# A nanobody against a Xanthomonas sensor histidine kinase

The target is a sensor histidine kinase from Xanthomonas, possibly a single domain of it.

Target sequence: MRDRYRQIVALSRDCIKEIDLDGRITSVNLNGLVGLGASSADQVLARPWRELWPPEAAAMVGAAMAAAAKGATREFEASCVNLAGVRQTWQAVTSPLFDEQGKVEAILAVSKNVSDRRALEAAFHTLDSTLTAERAFSTNA

The site combines helices and loops around target residues 37–56 with strands and a loop spanning residues 80–87. The binder is a 115-residue nanobody with three binding loops, CDR1 to CDR3.

Starting nanobody: QVQLQESGGGLVQAGGSLRLSCAVSGITFRSAVMYWYRQAPGKQRELVAIILYYGFTLYADSAKGRFTISRDNTKNTVYLQMDNLKPEDTAVYYCNARYGDDEYWGQGTQVTVSS

A model of the two together, with the target as the first chain:
Amino acid sequence: MRDRYRQIVALSRDCIKEIDLDGRITSVNLNGLVGLGASSADQVLARPWRELWPPEAAAMVGAAMAAAAKGATREFEASCVNLAGVRQTWQAVTSPLFDEQGKVEAILAVSKNVSDRRALEAAFHTLDSTLTAERAFSTNA
Amino acid sequence: QVQLQESGGGLVQAGGSLRLSCAVSGITFRSAVMYWYRQAPGKQRELVAIILYYGFTLYADSAKGRFTISRDNTKNTVYLQMDNLKPEDTAVYYCNARYGDDEYWGQGTQVTVSS
């Protein structure tokens, strides 16, 4: 069971992190480190997860962690600049991890990098807005 | 209009110290990730240090243990404290900000370390 879990986590293309109830990262999978732009796990382990996000996302990240600490699952999307200086947009799900007595002992954060999809959508929106402006300009002429 | 203004460069003897400053205007500074880069003559520009929103820091191997990056969000300023300077640290030092989708560069400040 634990070996299968470790294989699934290691092979996942998502960033998978465990976070303690103080909000500090206690584990991260390999693809999570790549997405964070970290060259080794020690750059992120024991650090507050909230500190990887800009202040405008901090309330959303804090609320997601607080909800998970109370047993609830949350989903949010936010952008940050990673440790390699690359701007990325992440779609994250936070879930409680329970001990054998059914009490929340940690938080699981699973994040999908949606940067490429969002960049493509933004480019399409810019093109569409340009075409709309050209039509309005032509109509008024 | 975004401006990054470096200061604090100059000539220093080997073993000495300098503190570089980069004052930032035109963006919400506390939401920017700040970088120091350097470029020696005839060499590629290289990363020195990074500081994230709340003070999380990363250093190039050449800077670890000698250089300290810090930020003061009330003054919109990032610093690079450089201790135990070596002639190999001679370079133009550049401040860089990444804010939203955009990247901004300062004009650079010269640091020269003599033997």

Numbering runs sequentially along each chain, without an antibody scheme. All structures and binding effects here are computed, and none has been tested experimentally. Each candidate makes one replacement in the best design so far and is compared with it.

## Side chains in CDR1 and CDR2

What does Tyr54→Gly do in the nanobody's CDR2? The candidate is predicted to bind worse, so Tyr54 stays. Glycine removes the side chain and loosens the backbone, but neither version has a reliable placement on the target, so contacts cannot explain the difference.

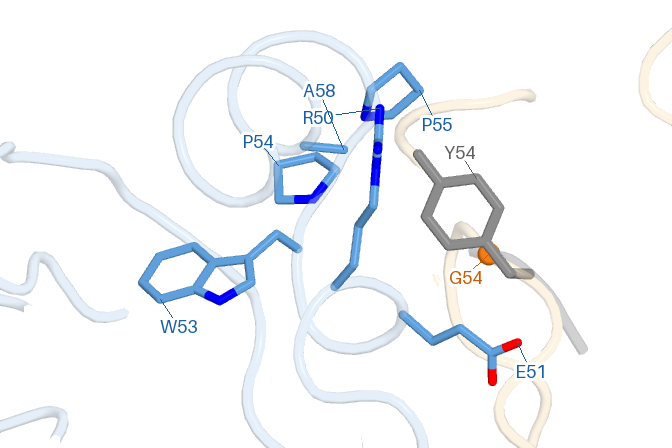
Tyr54→Gly near target Glu51, Trp53 and Pro55, with the old side chain in gray, the new residue in orange and target residues in blue. Here and below, any dashes link polar atoms that lie close in one sampled model; the description keeps to bonds found in a majority of the models.

How does Tyr35→Ser in CDR1 fare? Computed binding goes up, and Ser35 is carried forward. The nanobody now settles into a defined position, although the serine makes no consistent target contact. Removing the bulky ring may give neighboring residues room to fit.

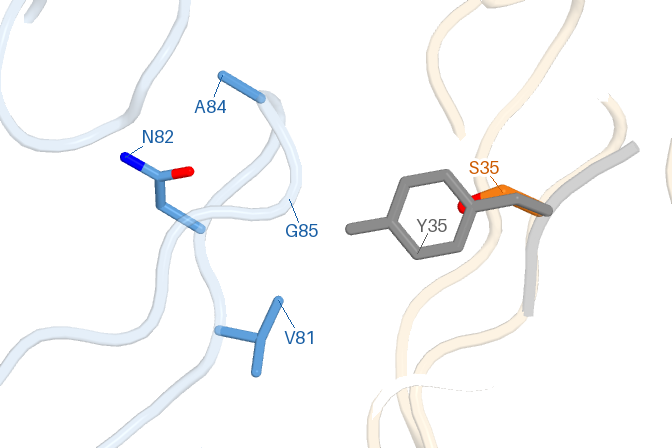
Tyr35→Ser with target Val81, Asn82, Ala84 and Gly85.

## The aromatic residues of CDR2

What follows from Tyr53→Leu? Predicted affinity is far lower. The binder's Tyr53 lies against target Leu52, Trp53, Pro54 and Pro55 and hydrogen-bonds to the backbone of target Val81. Leucine is hydrophobic but has neither the flat ring nor the hydroxyl, and the model finds no convincing complex.

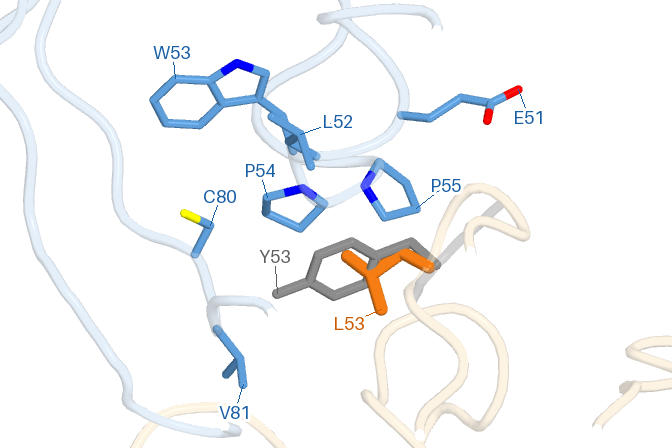
Tyr53→Leu, overlaid on the earlier design's pose, with target Trp53, Pro54 and Val81.

And Tyr53→Phe? This candidate is predicted to bind far worse, with no dependable placement. Phenylalanine differs only in lacking the hydroxyl, which suggests that the hydrogen bond to target Val81 is central to the fit.

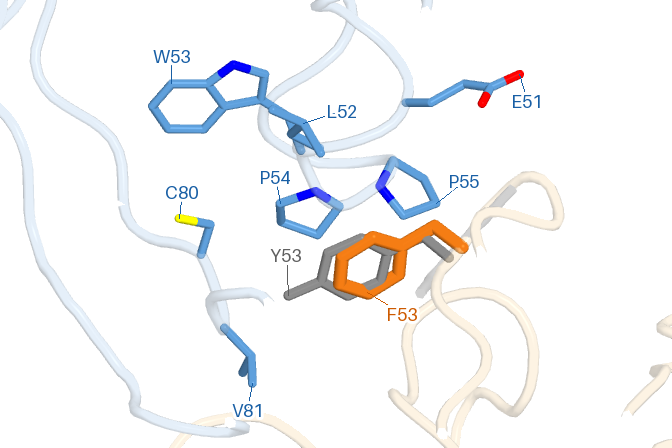
Tyr53→Phe with target Trp53, Pro54 and Val81.

What is the effect of Phe56→Gln? Predicted binding is much weaker. The binder's Phe56 rests on target Val44, Arg47, Glu51, Leu52 and Leu83, whereas the glutamine version has no settled position. A polar amide probably suits this patch poorly, since even its charged residues offer nonpolar carbon stems.

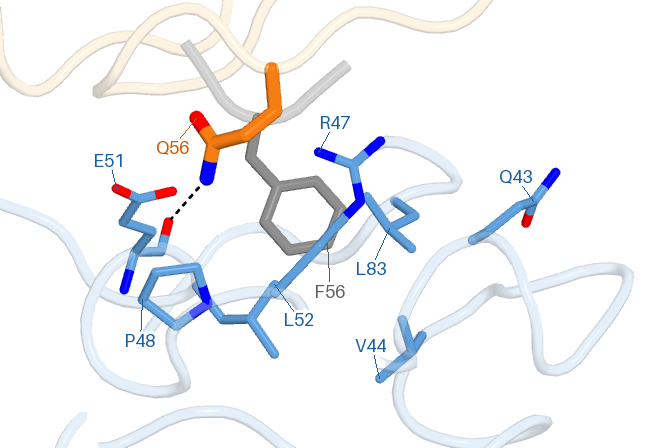
Phe56→Gln with target Val44, Arg47, Glu51, Leu52 and Leu83.

How about Phe56→Ser? By the model, it is far less likely to bind, and its placement is uncertain. Small, polar serine presumably leaves uncovered the target leucines that phenylalanine shields from water.

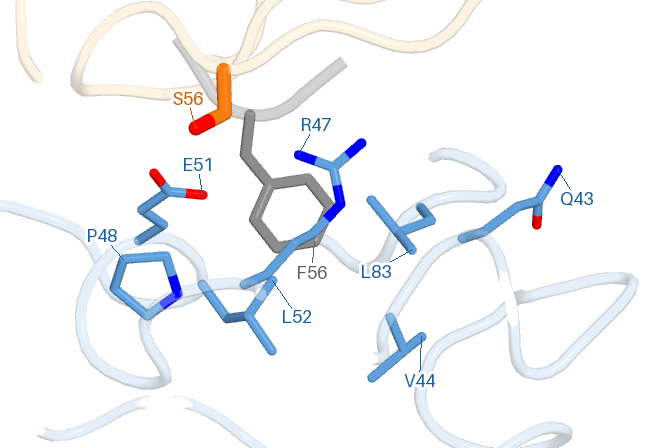
Phe56→Ser with target Val44, Leu52 and Leu83.

Where does Tyr53→Pro lead? Computed binding drops sharply, and no reliable complex emerges. Proline cannot supply tyrosine's broad packing face or its hydrogen bond to target Val81, and it may also distort the loop.

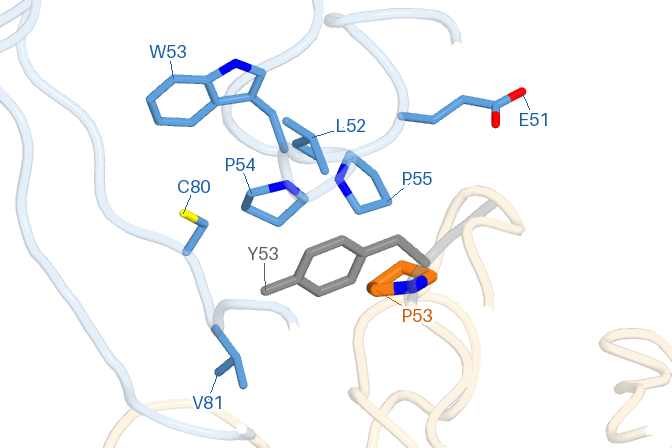
Tyr53→Pro, superimposed on the earlier design's pose, with target Trp53, Pro54 and Val81.

## Around the target's Val81

What happens with Arg98→Leu in CDR3? Predicted affinity is lower. The binder's Arg98 sits against target Val81 and Gly85 and hydrogen-bonds to the Gly85 backbone. Leucine retains nonpolar bulk but has no side-chain donor, which may be why the model cannot place this candidate with confidence.

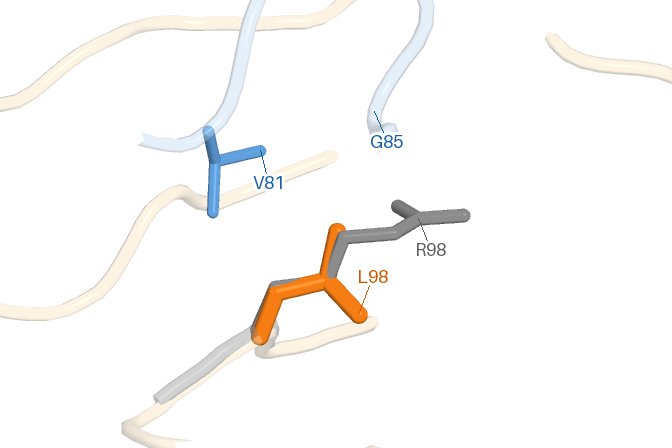
Arg98→Leu with target Val81 and Gly85.

How does Tyr53→Ile compare? It is predicted to bind far worse and has no well-defined position. A short, branched hydrocarbon seems unable to both cover the target's Leu52–Pro55 stretch and bond to Val81 as tyrosine does.

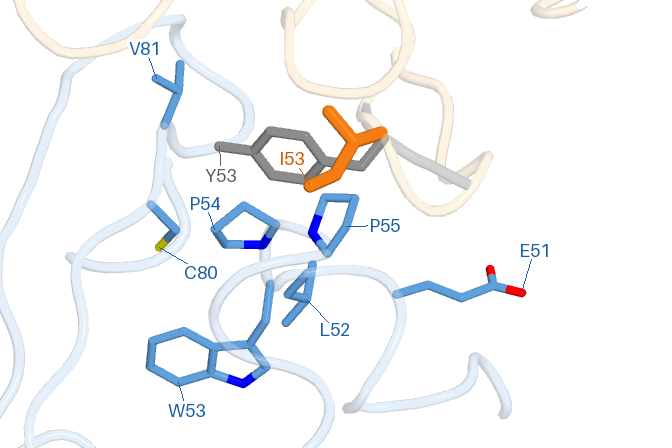
Tyr53→Ile, laid onto the earlier design's pose, with target Leu52, Pro55 and Val81.

What about Tyr53→His? Predicted binding is far weaker, again without a trustworthy placement. Histidine is aromatic and can form hydrogen bonds, but it is shorter than tyrosine and probably cannot reach the target's Val81 backbone from the same spot.

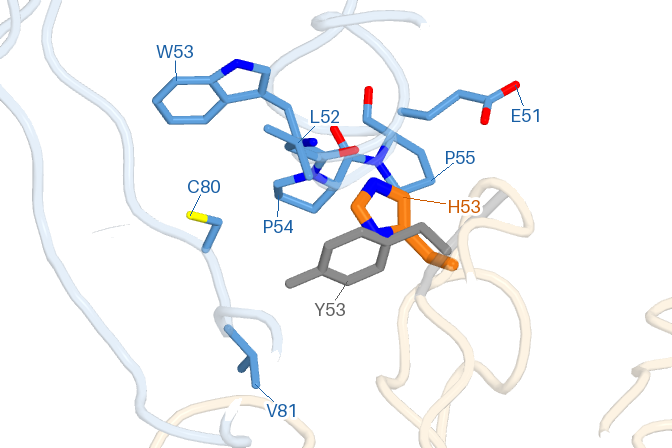
Tyr53→His, overlaid on the earlier design's pose, with target Trp53, Pro54 and Val81.

What does Val33→Tyr do in CDR1? Computed binding goes down. The binder's Val33 nestles against target Val81, while the tyrosine version lacks a convincing fit. The large ring may crowd this close contact.

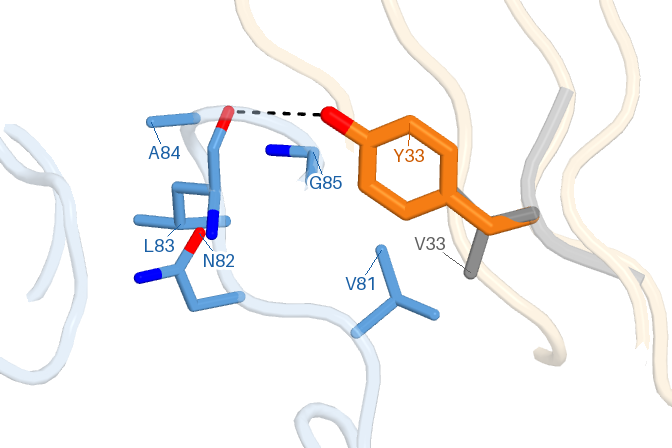
Val33→Tyr with target Val81, Asn82 and Leu83.

And Val33→Ile? Predicted affinity is much lower, and the placement becomes unreliable. Isoleucine adds just one carbon, so the space beside target Val81 may be tight. Size alone does not explain why the loss exceeds that with tyrosine.

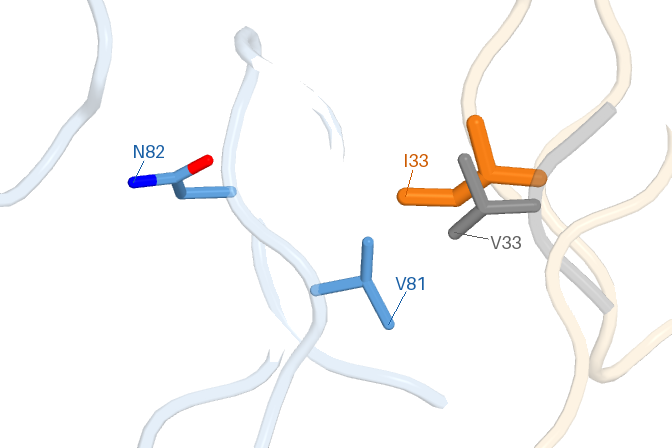
Val33→Ile with target Val81 and Asn82.

## CDR2 beside the target's Arg47 and Glu51

What comes of Tyr54→Ala? The candidate is less likely to bind, by the model. In the best design so far, Tyr54 leans on target Glu51 and Pro55, while the alanine version has no clear position. A methyl group probably covers too little of that surface.

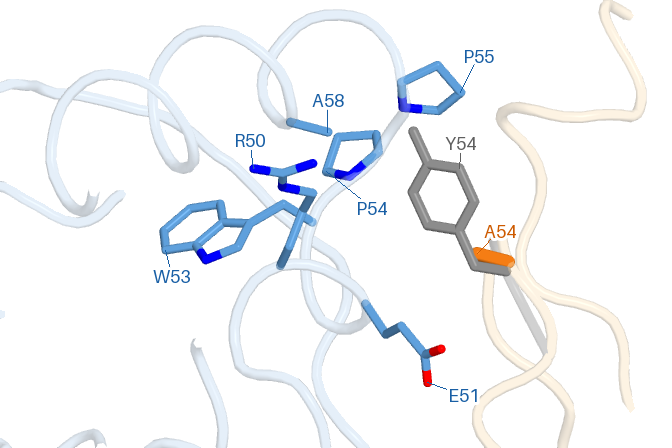
Tyr54→Ala with target Glu51 and Pro55.

How does Tyr54→Arg fare? Predicted binding is much weaker. Arginine could in principle pair with target Glu51, but no dependable complex appears. Together with glycine and alanine, this suggests that the position benefits from tyrosine's flat ring, for which a positive charge is no substitute.

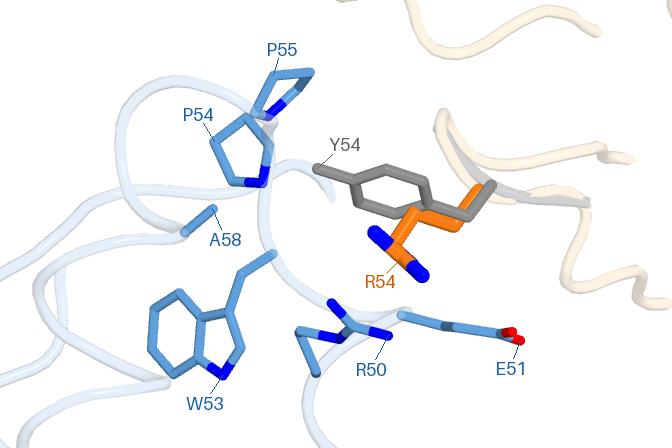
Tyr54→Arg, superimposed on the earlier design's pose, with target Arg50, Glu51 and Pro55.

What is the effect of Thr57→Ala? Computed binding rises greatly, and Ala57 joins Ser35 in the best design so far. Both threonine and alanine only graze target Arg47, so contacts do not account for the gain. Losing the branched side chain might let CDR2 adopt a more suitable shape.

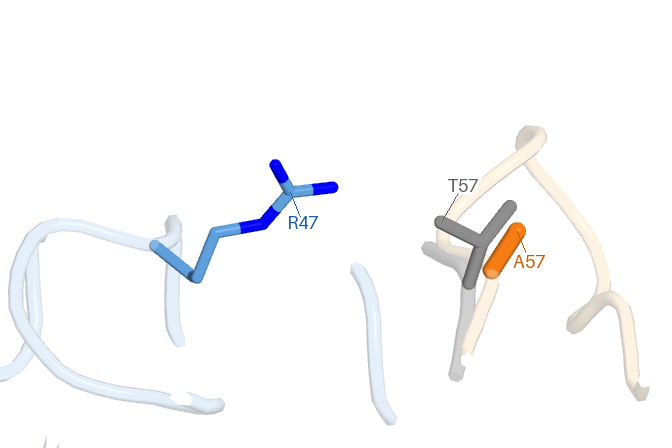
Thr57→Ala with target Arg47.

What happens with Phe56→Ile? The candidate is predicted to bind far better, and Ile56 is kept. In the Ala57 design, Phe56 contacts target Val44, Arg47, Leu52 and Leu83. Isoleucine retains all but Val44 and picks up Glu51, while the binder's Tyr54 loses touch with target Pro55. Unlike glutamine and serine, isoleucine is nonpolar, and its compact shape may sit more snugly against the leucines than a ring does.

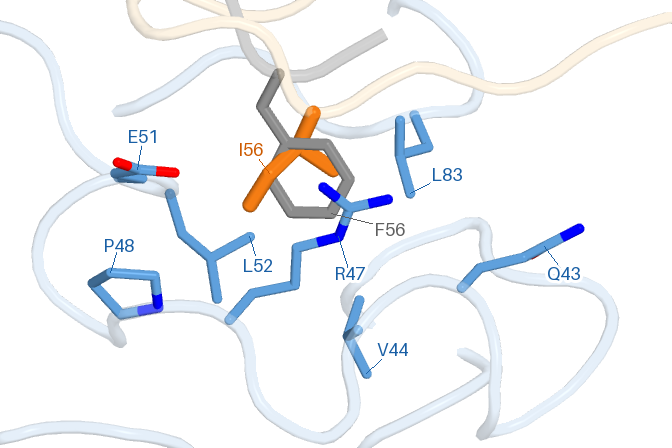
Phe56→Ile with target Val44, Arg47, Glu51, Leu52 and Leu83.

## CDR3 and the target's Arg87

What does Gly100→Asp do? Predicted affinity is essentially unchanged, so Gly100 stays. Aspartate preserves the hydrogen bond from the binder's backbone to target Arg87 and adds a salt bridge to it. The binder's Asp101 already pairs with that arginine in the Gly100 design, so a second negative charge may add little.

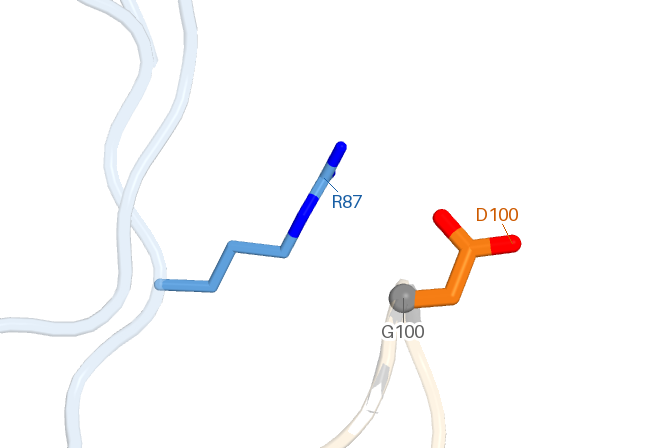
Gly100→Asp with target Arg87.

## The whole interface

The best design overall carries Tyr35→Ser + Phe56→Ile + Thr57→Ala. It is predicted to bind far better than the starting nanobody, and its interface is modeled with confidence.

Final nanobody: QVQLQESGGGLVQAGGSLRLSCAVSGITFRSAVMSWYRQAPGKQRELVAIILYYGIALYADSAKGRFTISRDNTKNTVYLQMDNLKPEDTAVYYCNARYGDDEYWGQGTQVTVSS

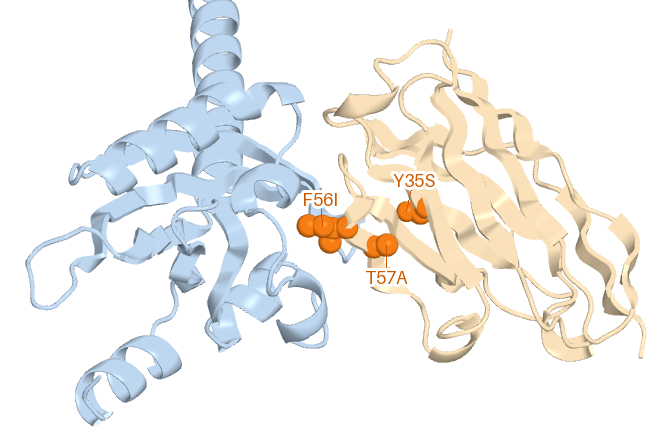
The final complex, with the target in pale blue, the nanobody in pale orange and side chains that differ from the start as orange spheres.

## What this target wants from a binder

The predictions favor an interface centered on CDR2. Binder position 53 calls for tyrosine, with its ring against target Leu52, Trp53 and Pro54 and a hydrogen bond to the Val81 backbone. Position 54 also favors tyrosine, resting on target Glu51. Position 56 favors a nonpolar side chain against the target's Leu52 and Leu83, with isoleucine the best of those tried. The binder's Ile50, Leu52 and Leu58 also surround target Leu83, though they were not varied.

Beside target Val81, the model prefers compact valine at binder position 33 and arginine at 98, which also bonds to the target's Gly85 backbone. The binder's Gly100 and Asp101 engage target Arg87, while its untested Arg30 and Ser31 meet target Pro55 and Glu56, respectively. Small residues are favored at binder positions 35 and 57, despite making little or no contact.

The predictions argue against replacing Tyr53, even with phenylalanine, and against polar residues at 56, larger ones at 33, leucine at 98, and glycine, alanine or arginine at 54. An extra negative charge at 100 is tolerated but brings no computed gain.